The target is the HTH-type transcriptional regulator KmtR from Actinomycetes.

Target sequence: MSTPYEGRIPATPERLAAAAGTFDLLSVPGRLHLVWLLAGGESDVTTLSERTGASIPATSQQLAKLRAAGVVSSRREGRRQLYRVDDPHIVTLVQAMFEHIAADGTIALDPDERRPPRRPRFQSAG

Starting nanobody, numbered sequentially along the chain: QVQLQESGGGLVQPGGSLRLSCAASGSLSSDNAMGWYRQVPGKERELVATIFDDGLKFFADSARGRFTISRGNAKNTVYLQMNNLKPEDTAVYYCWSLDLSVDAEDTWGQGTQVTVSS

Predicted complex (target, then binder):
């Protein structure tokens, strides 16, 4: 990529619509989770279902949408259908977001990670 | 139930163009995708292009910039315009549809041969 101020890619209506559609694809946490798991290696629907906690039919439906969008593909290995990520740009996008977000879901503005925890919203009287 | 019929394949010289058509009979849900896969003998089918019901399009890297995909006015026909064809584009092209509203039911056409040779 050129410098941030030169050679910037034009934001045509077509490019905006396609990018927005890609973000919409990833806006479902289950699909996002599947993409991330598959970035770590090929896997079948049964394993993905177990790791995400979703049913096999729901997992299959989300994989089908990712496959239709060209984000994942599958291949046969023996009796199994193994899924993989085909678009590394999607993995890079997700990784960039996760690097910005702390494990508890807050946006981490490193280096202030040593900030004392906030008072919890609910406390047991013991 | 949806059935798909492809047309428009054939023999073309390198640099030439072809337009593939696919007619769907039956009805698709409001949440669907249609598109094209291709297959070279001995290899698995690979995605070429997809168009979703809302007009969103996705292309394989090999197709980007050379192919376009569109739907007809009634949205029961999908077209693949293939320009600047190369010998590597030789394959059987399959129309494909996906109903995303239920169990993600795939439907495939019977395929049309595209041959790019001098």
């Amino acid at each position: 990529m050129s410098t941030p101020y030169e050679g910037r890619i034009p934001a045509t209506p077509e490019r905006l619509a396609a990018a927005a559609g890609t973000f919409d694809l990833l806006s479902v946490p289950g699909r996002l989770h599947l993409v991330w798991l598959l970035a770590g290696g090929e896997s079948d629907v049964t394993t993905l279902s177990e790791r995400t906690g979703a049913s096999i039919p729901a997992t299959s439906q989300q994989l089908a949408k990712l496959r239709a969008a060209g984000v994942v593909s599958s291949r046969r290995e023996g009796r199994r259908q193994l899924y993989r990520v085909d678009d590394p740009h999607i993995v890079t996008l997700v990784q960039a977001m996760f690097e910005h977000i702390a494990a508890d879901g807050t946006i981490a503005l490193d280096p202030d990670e040593r900030r004392p925890p906030r008072r919890p919203r609910f406390q047991s009287a013991g | 139930q949806v059935q798909l019929q492809e047309s428009g394949g054939g023999l073309v010289q390198p640099g030439g163009s072809l337009r593939l058509s696919c007619a769907a009979s039956g009805s698709l849900s409001s949440d669907n995708a249609m598109g094209w896969y291709r297959q070279v003998p001995g290899k698995e089918r690979e995605l070429v292009a997809t168009i979703f019901d809302d007009g969103l399009k996705f292309f394989a890297d090999s197709a980007r910039g050379r192919f376009t995909i569109s739907r007809g006015n009634a949205k029961n026909t999908v077209y693949l315009q293939m320009n600047n064809l190369k010998p590597e584009d030789t394959a059987v092209y399959y129309c494909w549809s996906l109903d995303l509203s239920v169990d993600a039911e795939d439907t495939w056409g019977q395929g049309t041969q595209v041959t790019v040779s001098s």

All structures and binding outcomes here are computed, and none has been measured.

Q: The binder's F58, in CDR2, rests against target A69. Should I expect F to L at position 58 to leave binding intact, or change it?

A: Change it, much for the worse, according to the prediction. The mutant finds no reliable pose, so its contacts are unknown, but leucine may be too small to replace the ring. The starting design remains the baseline.

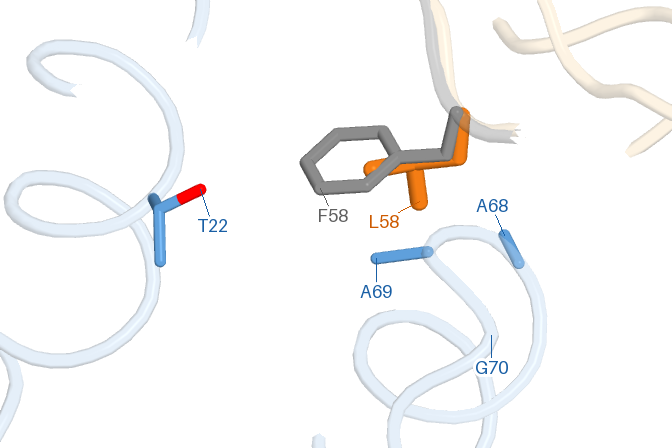
F to L at position 58, overlaid on the baseline pose, with the old side chain gray, the new one orange, and target T22, A68, A69 and G70 blue. Only one of the repeated predictions is pictured each time, with dashes for its possible hydrogen bonds; only those that persist from model to model count as bonds in the text.

Q: The binder's V102, in CDR3, only grazes target Q61. Does V to L at position 102 outperform the baseline?

A: No, predicted binding is on par. Leucine makes no lasting contact with the target, so its extra carbon probably goes unused. The swap is dropped.

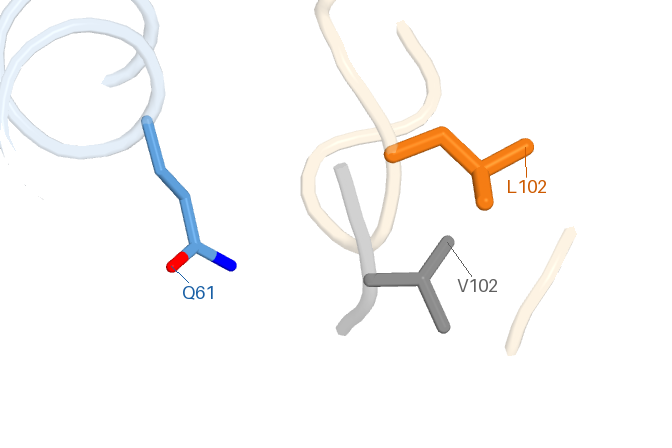
V to L at position 102, beside target Q61.

Q: Does F to M at position 58, removing the binder's ring from target A69, damage binding?

A: It does; predicted binding suffers, and no dependable pose emerges. Methionine is hydrophobic but flexible, which suggests that greasiness alone is not enough here. F58 stays.

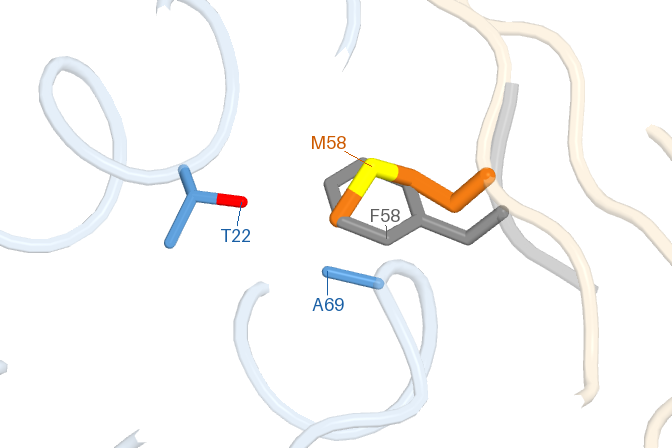
F to M at position 58, with target T22 and A69.

Q: The binder's D106, in CDR3, forms a salt bridge with target R67. How would D to P at position 106 change engagement?

A: It leaves modelled engagement about the same. Proline merely brushes R67, and binder F52 loses its packing against target A68. The salt bridge appears dispensable, perhaps because exposed charges are nearly as well satisfied by water. The baseline is unchanged.

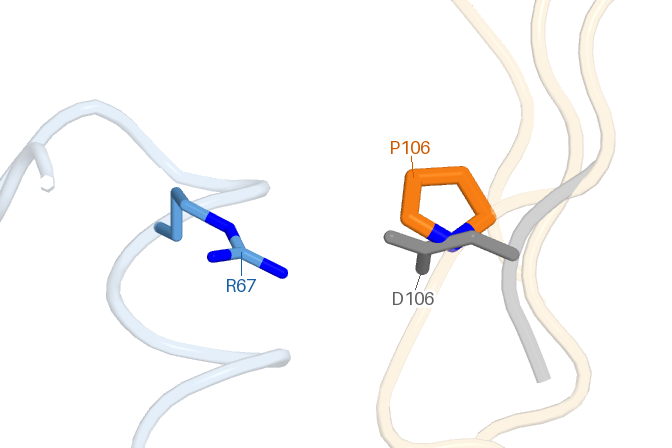
D to P at position 106, next to target R67.

Q: In which direction does D to E at position 106, lengthening the acid that pairs with target R67, push binding?

A: Nowhere; the prediction stays put. Glutamate keeps the salt bridge, and binder L56 picks up contact with target D24 to no evident benefit. Position 106 seems tolerant, and the baseline keeps aspartate.

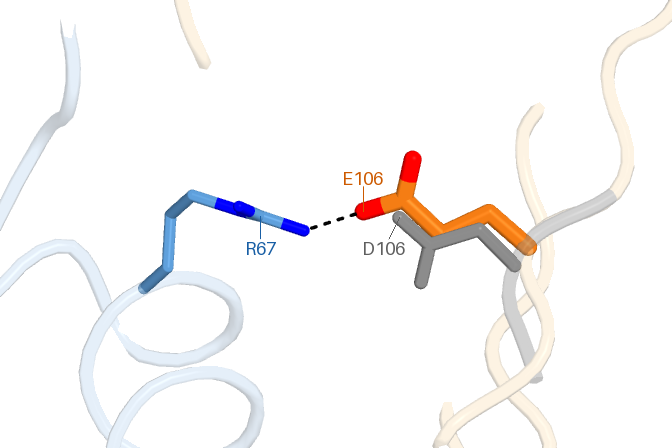
D to E at position 106, next to target R67.

Q: Consider F to W at position 58, enlarging the ring that lies on target A69. Does it raise, lower, or preserve binding?

A: It lowers predicted binding sharply, leaving no trustworthy pose. Being aromatic is apparently insufficient, and the indole may be too bulky for the space. The swap is discarded.

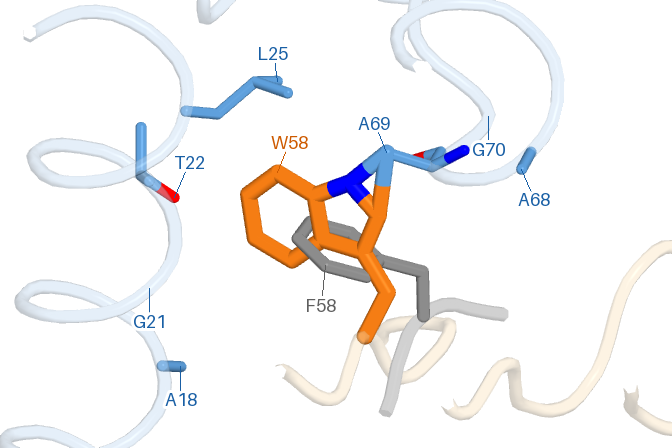
F to W at position 58, among target residues including G21, T22, L25 and A69.

Q: The binder's A104, in CDR3, touches target Q61. Should I expect A to L at position 104 to leave binding intact, or change it?

A: Expect a change for the better. Leucine keeps the Q61 contact and reaches target S60, probably covering helix surface that a methyl group cannot. This mutant becomes the baseline.

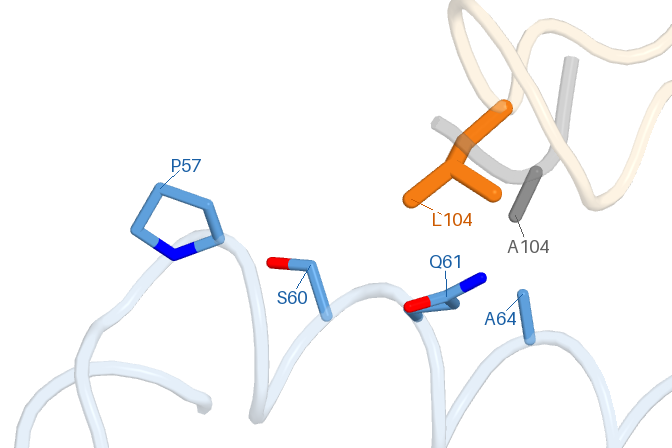
A to L at position 104, with target P57, S60, Q61 and A64.

Q: In this baseline, binder F58 nestles against target G21, L25 and A69. Is it correct to say that F to Y at position 58 outperforms it?

A: No, it is predicted to underperform. Tyrosine keeps A69 and hydrogen bonds to the G21 backbone, but no longer packs against G21 or L25. A close approach of like charges, binder D54 and target D24, also disappears. The lost packing seems to outweigh both that relief and the new bond, so F58 is retained.

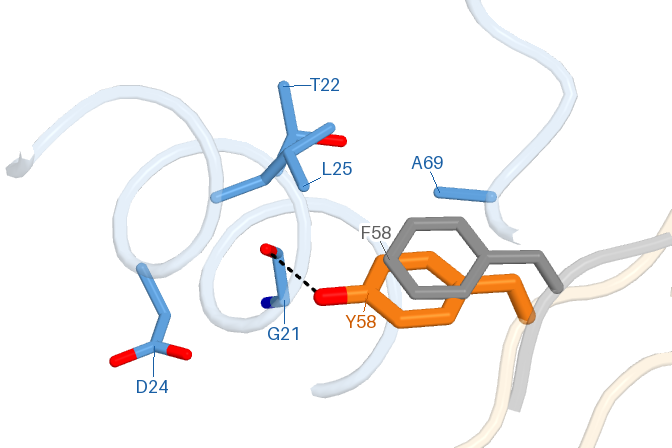
F to Y at position 58, with target G21, T22, D24, L25 and A69.

Q: The binder's F52, in CDR2, lies across target K65, A68 and A69. Does F to H at position 52 damage binding?

A: It does; computed binding suffers badly, and the mutant cannot be placed with confidence. A smaller, more polar ring is probably a poor partner for alanine methyls and the hydrocarbon stem of lysine. F52 stays.

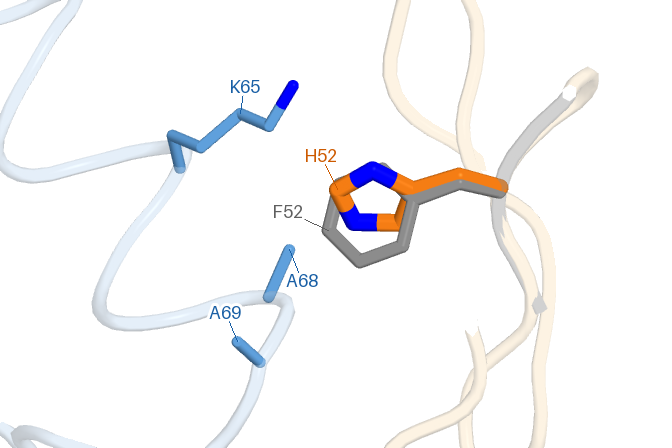
F to H at position 52, overlaid on the baseline pose, with target K65, A68 and A69.

Q: The binder's L100, in CDR3, leans on target A64 and K65 while its backbone hydrogen bonds to target Q61. How would L to R at position 100 change engagement?

A: It greatly weakens predicted engagement, and no convincing pose remains. A plausible cause is that arginine brings positive charge to a nonpolar contact beside K65. The swap is dropped.

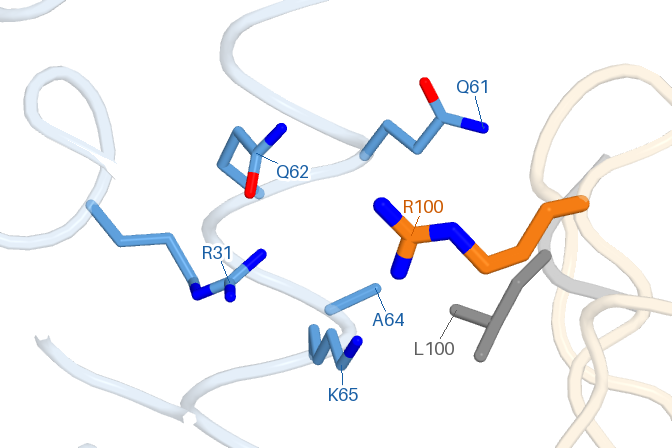
L to R at position 100, with target R31, Q61, Q62, A64 and K65.

Q: In which direction does F to Q at position 52, replacing the ring on target K65, A68 and A69 with an amide, push binding?

A: Steeply downward in the prediction, with no reliable pose to inspect. As with histidine, the likely lesson is that this stretch of helix needs broad nonpolar cover. The baseline stands.

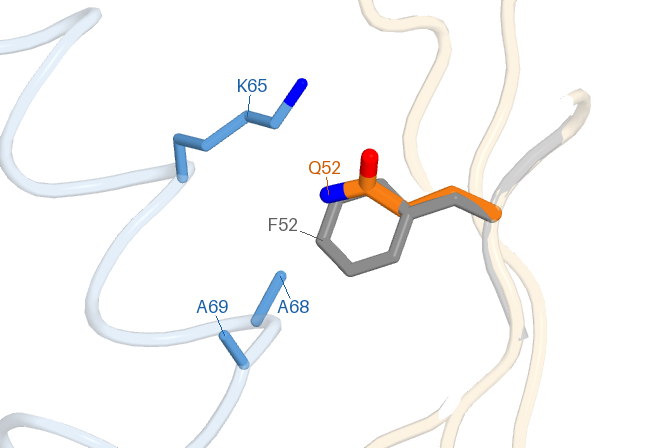
F to Q at position 52, overlaid on the baseline pose, with target K65, A68 and A69.

Q: The binder's L56, in CDR2, sits against target G21. Consider L to I at position 56. Does it raise, lower, or preserve binding?

A: It raises predicted binding. Isoleucine touches target D24 as well as G21, and its branching may better fit the helix surface that glycine leaves open. The D24 contact alone is an incomplete explanation, since leucine gained it without benefit in the E106 mutant. I56 joins L104 in the baseline.

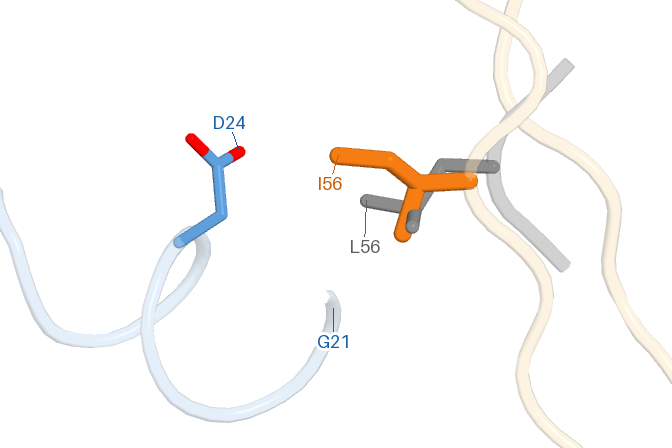
L to I at position 56, with target G21 and D24.

Q: Binder F58 now contacts target G21, T22, L25 and A69. Should I expect F to L at position 58 to leave this baseline's binding intact, or change it?

A: Expect a large change for the worse. Again no dependable pose appears, suggesting that the gains at positions 56 and 104 cannot make up for the ring. F58 is kept.

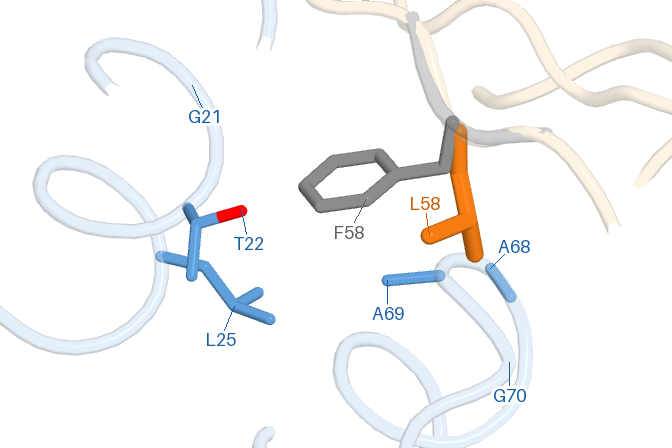
F to L at position 58, overlaid on the baseline pose, near target G21, T22, L25 and A69.

Q: Binder L100 still meets target A64 and K65, with its backbone bonded to target Q61. Does L to F at position 100 outperform the baseline?

A: Yes, it is predicted to bind better. Phenylalanine preserves those interactions and extends to target A68, while binder D31, in CDR1, gains a salt bridge with K65. Wider packing, the new charge pair, or both may be responsible. F100 is carried forward.

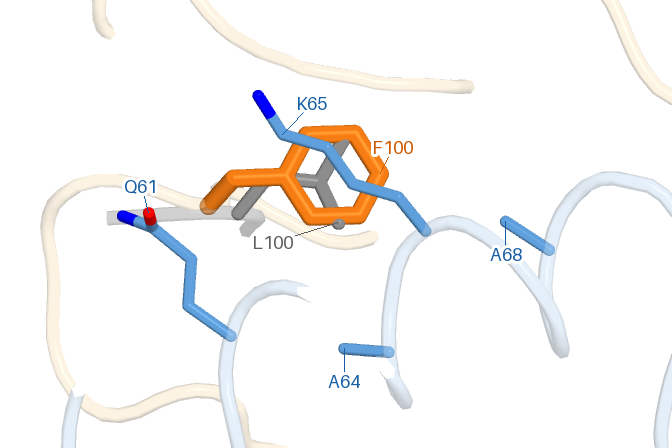
L to F at position 100, with target Q61, A64, K65 and A68.

Q: Binder V102 has no consistent contact with the target. Does V to A at position 102 damage binding?

A: It doesn't; modelled binding is stable. Alanine makes no lasting contact either, so this side chain probably contributes little. The baseline keeps valine.

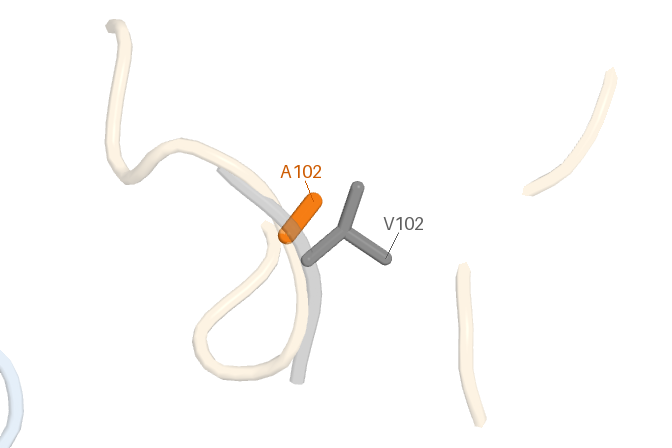
V to A at position 102, with no target residue near enough to draw.

Q: Binder F58 presses on target G21, L25 and A69 in the current baseline. How would F to V at position 58 change engagement?

A: It severely weakens predicted engagement. Valine holds on to A69 but loses G21 and L25, probably because it is too short to span them. The swap is discarded.

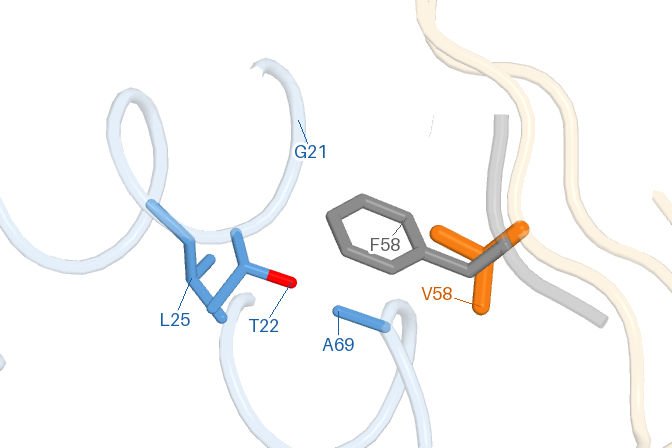
F to V at position 58, with target G21, T22, L25 and A69.

The best design combines L to I at position 56, L to F at position 100 and A to L at position 104. It is predicted to bind far better than the start, and its interface is modelled with confidence.

Final sequence: QVQLQESGGGLVQPGGSLRLSCAASGSLSSDNAMGWYRQVPGKERELVATIFDDGIKFFADSARGRFTISRGNAKNTVYLQMNNLKPEDTAVYYCWSLDFSVDLEDTWGQGTQVTVSS

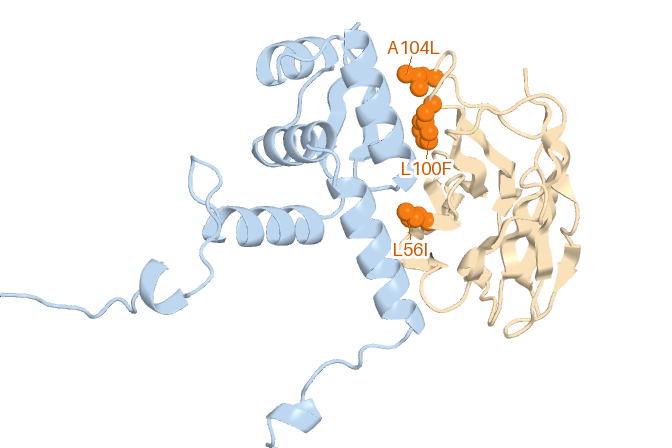
The final complex, with the target pale blue, the binder pale orange, and the side chains that differ from the start as orange spheres.

On KmtR, the predictions favor well-fitted nonpolar side chains over the helical surface around target G21, L25, A64, A68 and A69. Binder position 58 is demanding: phenylalanine beats every replacement tried, whether aliphatic, hydroxylated or larger. Phenylalanine is also favored at binder positions 52 and 100, with isoleucine at 56 and leucine at 104 extending the packing. Binder T50 and W96 both touch target A68, and T50 hydrogen bonds to its backbone, but their importance is untested, as is the cost of binder D54 lying near target D24.

Binder positions 102 and 106 tolerate the swaps tried without predicted gain. The predictions argue against polar replacements at 52, arginine at 100, and giving up the phenylalanine's packing at 58, even in exchange for a hydrogen bond.